Designing a minibinder against a helix-turn-helix domain protein

This site on a helix-turn-helix domain protein poses a mixed chemical problem. Oily side chains lie among charged and polar groups, and a binder has to cover the former without stranding the latter away from water or a partner.

Target sequence: MTINLRELIEQRGLKTQEVAEILFPGNKFPRVSLQRILNGKALLNSEQVSRLAAWLGVSFDNLYKGGWSSEFKGETCILTNGNYRAELSVETGETKLFHLGSLFHEIVLHAPAIPLNKYIELLNTIIKNHQANESRN

The starting binder, 71 residues long: AVAELRRILLRNPDATEKDIRRIAREQAIRVLEEVAREPGGDPDLVTLDMWSQYFVALARVMLRRIRRARQ

The two are predicted to dock like this:
Amino acid sequence: MTINLRELIEQRGLKTQEVAEILFPGNKFPRVSLQRILNGKALLNSEQVSRLAAWLGVSFDNLYKGGWSSEFKGETCILTNGNYRAELSVETGETKLFHLGSLFHEIVLHAPAIPLNKYIELLNTIIKNHQANESRN
Amino acid sequence: AVAELRRILLRNPDATEKDIRRIAREQAIRVLEEVAREPGGDPDLVTLDMWSQYFVALARVMLRRIRRARQ
């Protein structure tokens, strides 16, 4: 799992200098080090992730969500997050969840049953449970 | 936001695609502001573009139903 730090900064309107200082305390040129991470040339370590989560007031799990991207095909919203794909009918609220192209879960709701952000929260819970099951011996 | 969108479209059943995109963006901005004010709300979970596209799709469904009902 990786954090999409560039997307996090953009969505929350964070100042790069402040983010850099949190990630690289005491560093004379912390924005240079931040750019390496933003450009995919370096990774965050667990201490840096913990400081970022604490500074933003969010849980560790929320930082690892990775964000869902969306594409709309007619009245169907296609949400993608890594190897997970969700097909949401905007009309009915029905959602089919796929992992690596295989259907593993369905959600049946009355449209418009819940807001999109609540759908995303539900999706994150479902894939977290799916990932936990795959980690079992 | 959904109820507001429906009310707007009931008053404007001839809304154009341009109208739909404008209305959807306005609703997306309002939802993000509401989420940001909520205790425990996470305004970064769904982006402005995702909300806007969602409301465009929803508006299209609503208009189809409104126009069908007016026949």
């Amino acid at each position: 799992m990786t954090i999409n730090l560039r997307e996090l900064i953009e969505q929350r309107g964070l100042k790069t200098q402040e983010v850099a200082e949190i990630l690289f305390p005491g560093n004379k040129f912390p924005r240079v080090s931040l750019q390496r991470i933003l450009n995919g040339k370096a990774l965050l370590n667990s201490e840096q992730v913990s400081r970022l989560a604490a500074w933003l007031g969010v849980s560790f799990d929320n930082l690892y969500k990775g964000g869902w991207s969306s594409e709309f095909k007619g009245e169907t919203c296609i949400l993608t997050n890594g190897n997970y794909r969700a097909e949401l009918s905007v009309e009915t609220g029905e959602t089919k969840l796929f992992h690596l192209g295989s259907l593993f879960h369905e959600i049946v709701l009355h449209a418009p049953a819940i807001p999109l952000n609540k759908y995303i929260e539900l999706l994150n819970t479902i894939i977290k449970n799916h990932q936990a099951n795959e980690s079992r011996n | 936001a959904v109820a507001e969108l429906r009310r707007i479209l009931l008053r404007n059943p001839d809304a154009t695609e341009k109208d739909i995109r404008r209305i959807a963006r306005e609703q997306a901005i309002r939802v993000l502001e509401e989420v940001a004010r909520e205790p425990g709300g996470d305004p970064d979970l769904v982006t402005l573009d995702m909300w806007s596209q969602y409301f465009v799709a929803l508006a299209r469904v609503m208009l189809r139903r409104i126009r069908r009902a007016r026949q």

All structures and outcomes here are computed rather than measured, with each effect judged by comparing predicted interfaces. Each step makes one or more swaps in the template, meaning the best binder so far. Swapped residues always belong to the binder.

1. Problem: Give a verdict on Tyr54Phe: is predicted binding tighter, looser or the same? Solution: Far looser. Tyr54, in helix 3, lies against target Phe72, Val90 and Leu116. Phenylalanine keeps the ring and drops only the hydroxyl, yet the variant has no reliable placement on the target. The starting contacts do not explain so large a loss, and the template stays.

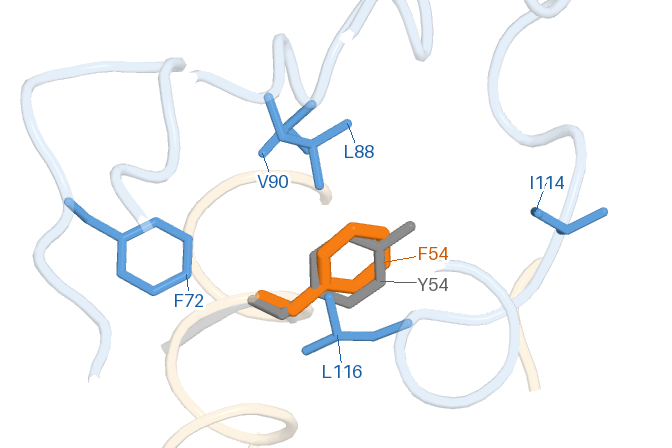
Tyr54Phe laid onto the earlier pose, with the old side chain gray, the new one orange, and target residues including Phe72, Val90 and Leu116 blue. Each close-up shows one of several predicted models, with close polar atoms joined by dashes; only those that persist from model to model count as bonds in the text.

2. Problem: Is modelled binding impaired by Asp42Glu + Arg65Ala? Solution: Yes, impaired. Asp42, in a loop, forms a salt bridge with target Lys65, while Arg65, in helix 3, pairs with target Glu91. The swaps lengthen the acid and remove the positive charge, and no dependable pose emerges. Disturbing either pairing could be responsible, and neither swap is kept.

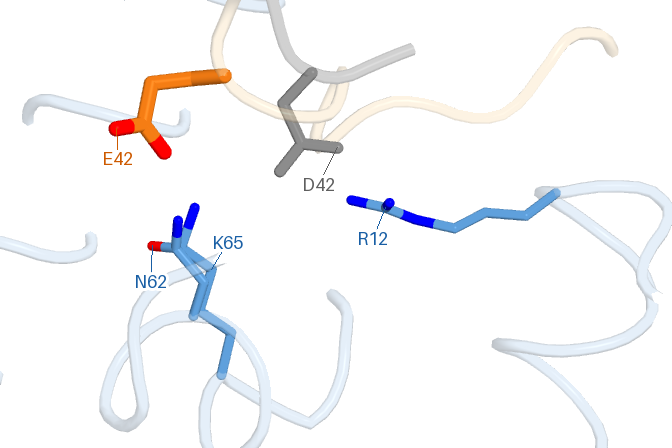
Asp42Glu laid onto the earlier pose, with target Arg12, Asn62 and Lys65.

3. Problem: With Leu45Val, is the binder expected to become less sticky toward the target? Solution: Yes, less sticky. Loop residue Leu45 rests on target Asn117, Ile120 and Glu121. Valine is shorter and may not reach that helix as well, although the variant's pose is too uncertain to tell. Leucine stays.

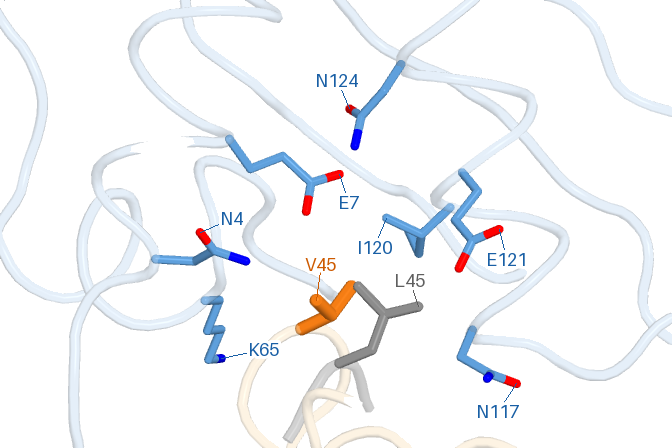
Leu45Val with target Asn117, Ile120 and Glu121.

4. Problem: What happens to predicted affinity when Arg6Tyr is introduced? Solution: It holds about steady. Neither side chain at this helix 1 position makes lasting contact with the target, which probably explains why trading a charge for a ring matters little. Binder Asp44 gains a contact with target Lys65, but the template is unchanged.

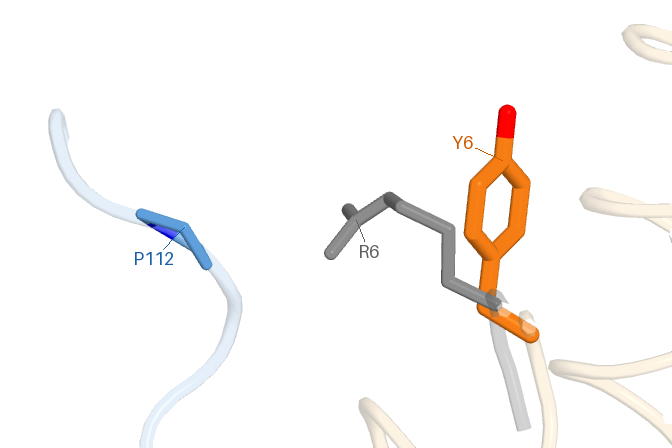
Arg6Tyr with target Pro112.

5. Problem: True or false: Val31Ala + Ala57Val weakens computed binding. Solution: False, it becomes stronger. Position 57, in helix 3, already touches target Phe72 and Val90, and valine extends its reach to Glu75. Position 31, in helix 2, has no steady contact before or after, and binder Arg65 stops packing against target Glu91. Fuller packing at 57 is a plausible cause, though it is not isolated. Both swaps enter the template.

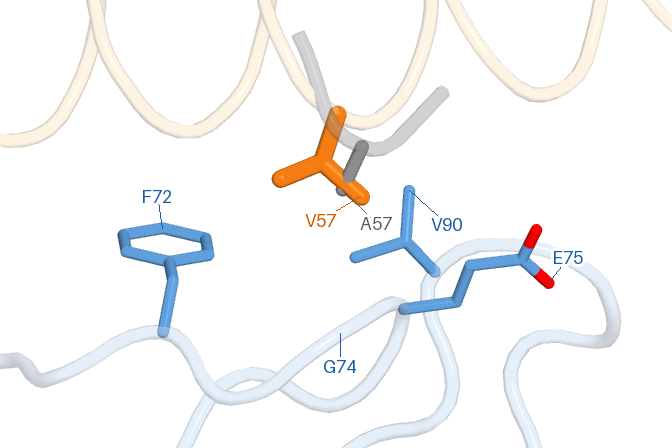
Ala57Val with target Phe72, Glu75 and Val90.

6. Problem: Tighter, looser or the same: what is the predicted verdict on Trp51Glu? Solution: Far tighter. Trp51, in helix 3, leans on target Pro115, Leu116 and Asn117. Glutamate still packs against Pro115 and Leu116, and adds hydrogen bonds to the backbone of Leu116 and Asn117 and to the Asn117 side chain. A target helix begins here, and its exposed backbone NH groups likely suit a carboxylate. Binder Val2 also gains contact with target Ala113, Ile114 and Pro115, while binder Arg65 loses its salt bridge. Glu51 is carried forward.

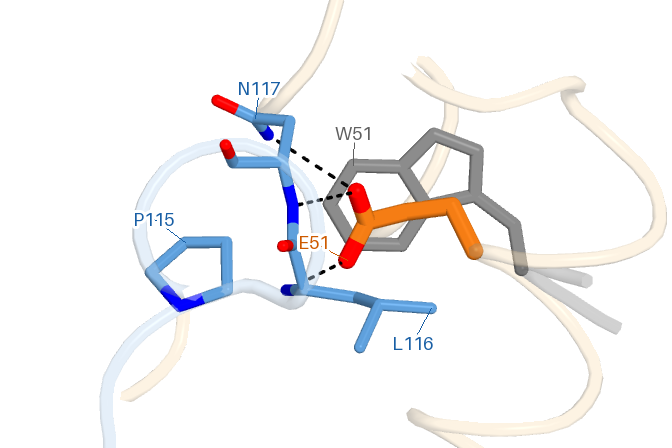
Trp51Glu with target Pro115, Leu116 and Asn117.

7. Problem: Does Met50Ala + Val57Phe impair predicted binding? Solution: Yes, severely. Met50, in helix 3, spans target Ser69, Ser70 and Leu116, whereas alanine only grazes Leu116. Phe57 reaches further, to target Thr76 and Cys77, but the binder shifts, separating its Gln53, Tyr54 and Val61 from target Phe72, Val90 and Glu91, respectively. Lost packing and added bulk may both contribute, and the pair is dropped.

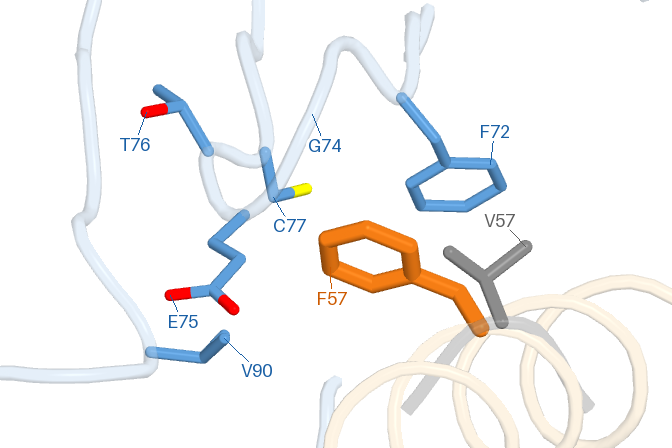
Val57Phe with target Phe72, Thr76 and Cys77, the old binder laid onto the new pose.

8. Problem: With Val57Phe alone, does the modelled binder become less sticky? Solution: Yes, much less sticky. The ring keeps target Phe72 and Val90 but trades Glu75 for Cys77. Further away, binder Val2 leaves target Pro115 and binder Leu32 leaves target Asn117. This swap is harmful by itself, perhaps because the ring is too bulky for the helix to seat well. Val57 stays.

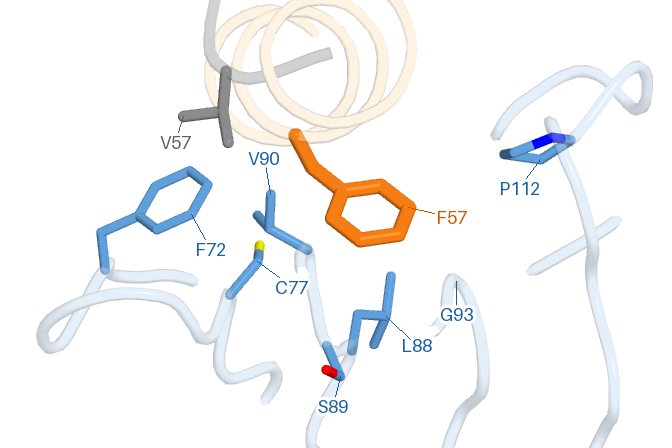
Val57Phe with target Phe72, Cys77 and Val90.

9. Problem: What does Tyr54Val do to computed affinity? Solution: Affinity falls sharply. In this template, Tyr54 contacts target Phe72, Val90, Ile114, Pro115 and Leu116, and hydrogen-bonds to the Ile114 backbone. Valine loses that bond along with Val90 and Pro115, probably leaving the hydrophobic patch underfilled. New backbone hydrogen bonds from the binder's loop to target Asn117 do not compensate, and the swap is discarded.

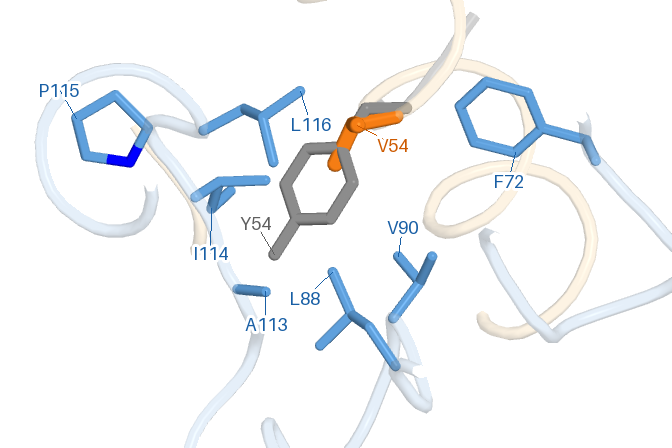
Tyr54Val with target Phe72, Val90, Ile114 and Pro115.

10. Problem: True or false: Glu51Gln + Arg64Ile makes a weaker predicted binder. Solution: True, far weaker. Gln51 keeps hydrogen bonds to the target's Leu116 backbone and Asn117 side chain, but loses the Asn117 backbone and Pro115. In helix 3, isoleucine gives up the salt bridges from Arg64 to target Glu75 and Glu91. Either lost charge could matter, and the template keeps both.

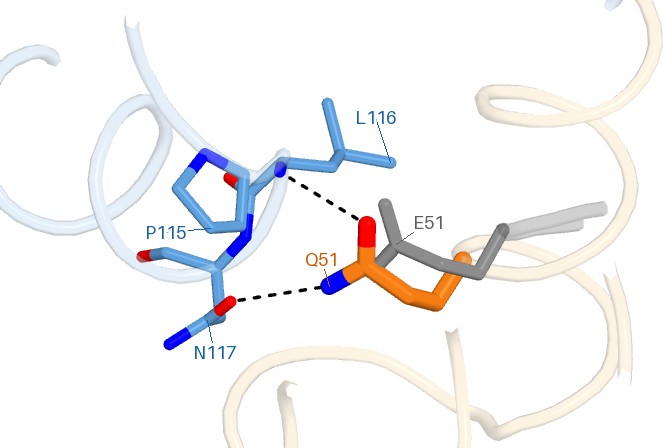
Glu51Gln with target Pro115, Leu116 and Asn117.

11. Problem: Give a verdict on Ile8Val + Tyr54Phe: is modelled binding tighter, looser or the same? Solution: Tighter. Position 8, in helix 1, has no steady target contact either way. Phe54 lets go of target Ile114, hydrogen bond included, but still covers Phe72, Val90, Pro115 and Leu116. Binder Asp42 gains a backbone hydrogen bond to target Asn117, while binder Glu51 loses its bond to that residue's side chain. Tyr54Phe was costly in step 1, so its effect may depend on the intervening swaps or on Val8; the contacts do not settle this. Both swaps join the template.

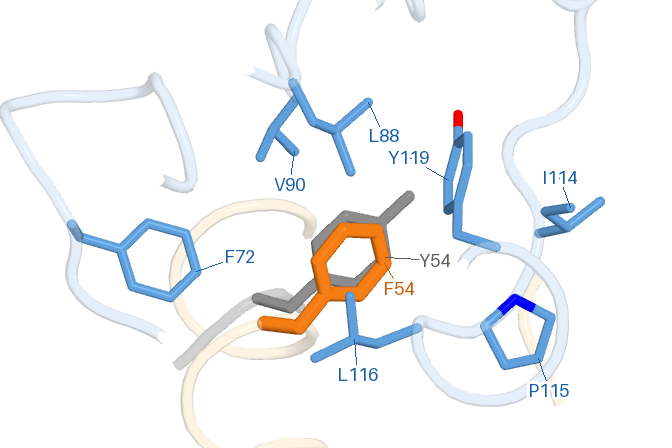
Tyr54Phe with target Phe72, Val90, Ile114 and Leu116.

12. Problem: Is computed binding impaired by Val57Ala + Arg64Tyr? Solution: Yes, impaired. Alanine retains target Phe72 and Val90 but no longer reaches Glu75. Tyr64 finds no steady partner where arginine paired with target Glu75 and Glu91. Thinner packing and lost charge attraction are both plausible causes, and neither swap is kept.

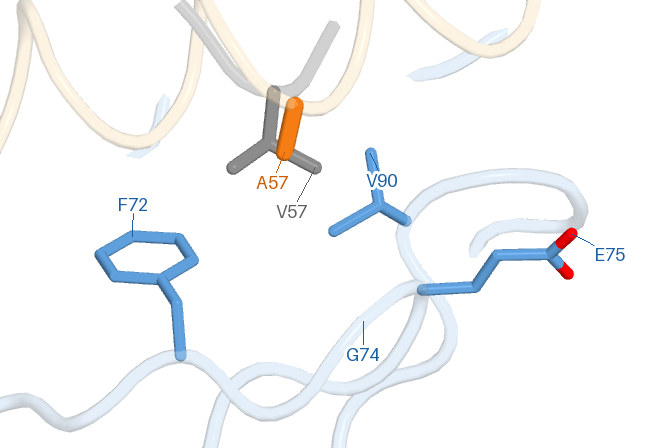
Val57Ala with target Phe72, Glu75 and Val90.

13. Problem: Is the Val46Tyr + Phe54Val variant predicted to be less sticky? Solution: Yes, far less. Loop residue Val46 nestles against target Leu116, Asn117 and Ile120, while Phe54 covers the neighboring hydrophobic patch. The variant cannot be placed with confidence. Losing the ring at 54 echoes step 9, though tyrosine might also crowd the loop. The template stands.

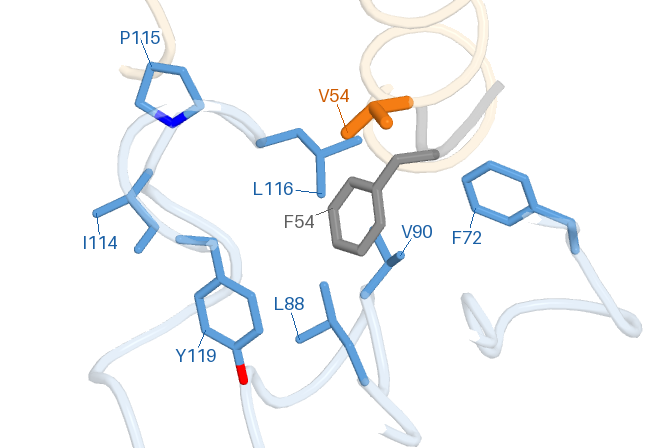
Phe54Val with target Phe72, Val90, Pro115 and Leu116.

14. Problem: What happens to expected affinity with Met50Thr + Glu51His? Solution: It falls steeply. Thr50 hydrogen-bonds to target Ser70 but gives up methionine's packing against Ser69 and Leu116. His51 touches target Leu116 and bonds to Asn117, yet lacks glutamate's backbone hydrogen bonds. The new polar contacts seem poor replacements, though the blame cannot be divided. Both swaps are dropped.

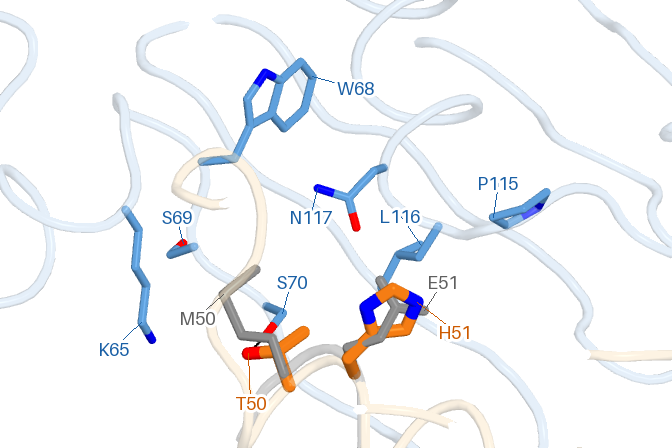
Met50Thr + Glu51His with target Ser69, Ser70, Leu116 and Asn117.

15. Problem: True or false: Phe54Ile + Val57Tyr weakens modelled binding. Solution: True, and greatly. Phe54 and Val57, a helical turn apart, share target Phe72 and Val90. Moving the aromatic ring from 54 to 57 leaves no trustworthy pose. Together with steps 8 and 9, this suggests that it matters where the bulk sits. The template is unchanged.

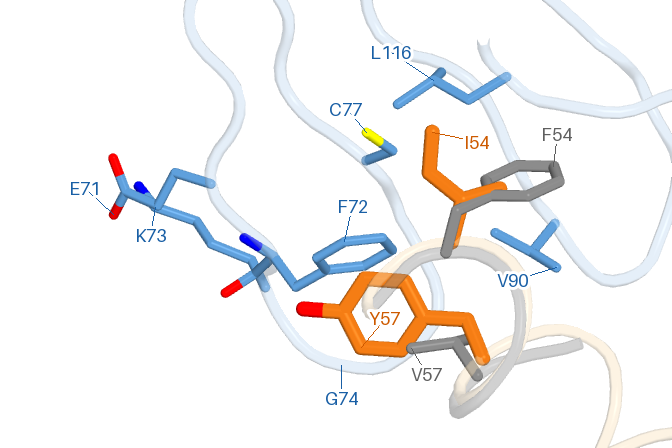
Phe54Ile + Val57Tyr laid onto the earlier pose, with target Phe72, Val90 and Leu116.

16. Problem: Tighter, looser or the same: what is the computed verdict on Glu51Thr + Arg64Gln? Solution: Far looser. Threonine is probably too short to copy the bonds from Glu51 to the target backbone at Leu116 and Asn117, and neutral glutamine cannot form salt bridges with target Glu75 and Glu91. Without a reliable pose, both explanations remain inferences. Neither swap is kept.

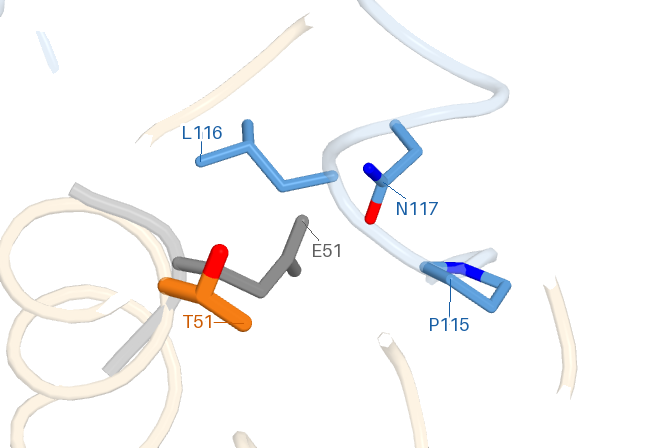
Glu51Thr with target Pro115, Leu116 and Asn117.

17. Problem: Is Pro43Tyr + Arg64Asn expected to impair binding? Solution: Yes, badly. Loop residue Pro43 only brushes target Asn117, but its rigid ring may help shape the loop. Asparagine at 64 removes the charge facing target Glu75 and Glu91. The variant's placement is uncertain, either swap could be responsible, and the template stays.

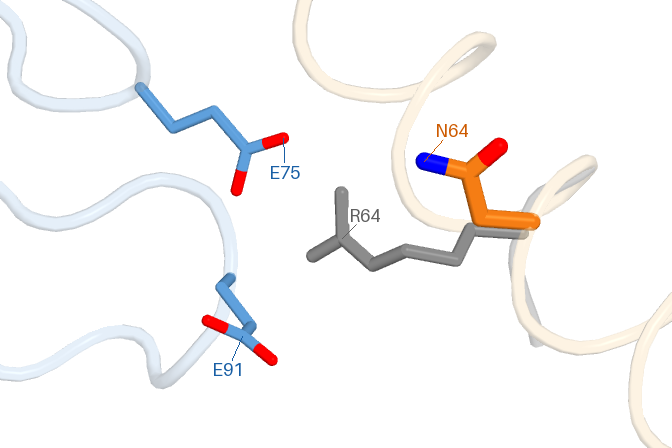
Arg64Asn laid onto the earlier pose, with target Glu75 and Glu91.

18. Problem: With Pro43His + Val57Phe, is the binder predicted to become less sticky? Solution: Yes, less sticky. Histidine, like proline, hardly meets target Asn117. Phe57 adds target Thr76 and Cys77, but binder Phe54 loses target Val90 and Pro115. Although the loop gains backbone hydrogen bonds to target Asn117, bulk at 57 again appears to disturb packing elsewhere. The pair is set aside.

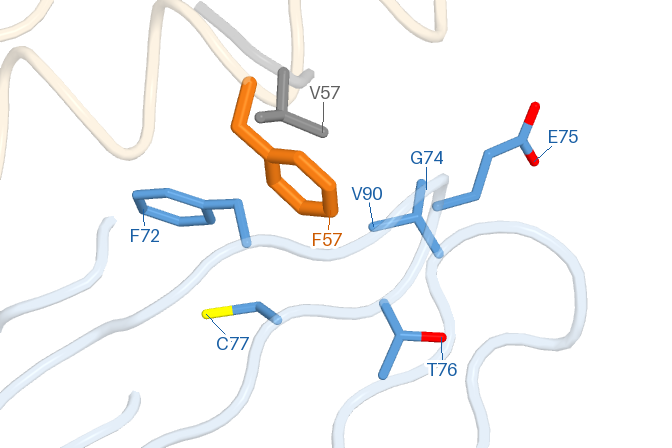
Val57Phe with target Phe72, Thr76, Cys77 and Val90.

19. Problem: What happens to modelled affinity when Asp44Ala + Leu58Thr is introduced? Solution: It holds roughly steady. In the loop, alanine gives up the salt bridge from Asp44 to target Lys65 and makes only glancing contacts. In helix 3, Leu58 lies against target Val90 and Ala113, whereas threonine just skims Val90. These contacts may be dispensable, or the effects may offset each other. The template is retained.

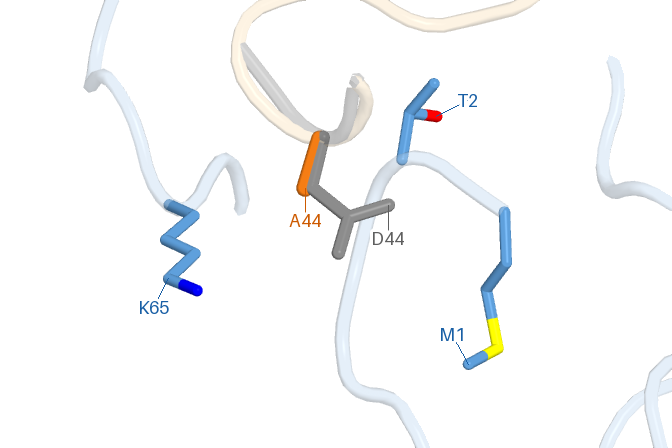
Asp44Ala with target Met1, Thr2 and Lys65, the old binder laid onto the new pose.

The best design is the template from step 11, carrying Ile8Val + Val31Ala + Trp51Glu + Tyr54Phe + Ala57Val. It is predicted to bind far better than the start, with a confidently modelled interface.

Final sequence: AVAELRRVLLRNPDATEKDIRRIAREQAIRALEEVAREPGGDPDLVTLDMESQFFVVLARVMLRRIRRARQ

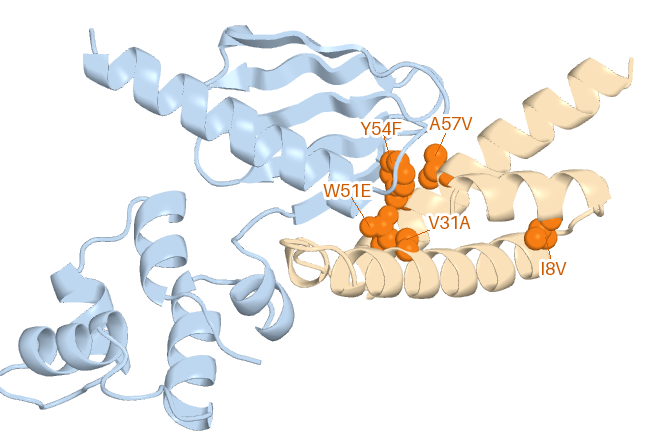
The whole final complex, with the target pale blue, the binder pale orange and side chains that differ from the start as orange spheres.

The predictions favor an interface carried by binder helix 3. The clearest gain is glutamate at 51, which accepts hydrogen bonds from the target backbone at Leu116 and Asn117. Position 54 favors an aromatic ring over target Phe72, Val90 and Leu116, with the choice of tyrosine or phenylalanine apparently depending on context. Position 57 suits a compact hydrophobic side chain such as valine.

Around that core, the predictions favor Leu45 against target Ile120 and Glu121. They also support keeping Val46 and Met50 against target Leu116, and Arg64 paired with target Glu75 and Glu91, although these are only changed alongside other swaps. They argue against an aromatic ring at 57, an aliphatic side chain at 54, and removing the charge at 51 or 64.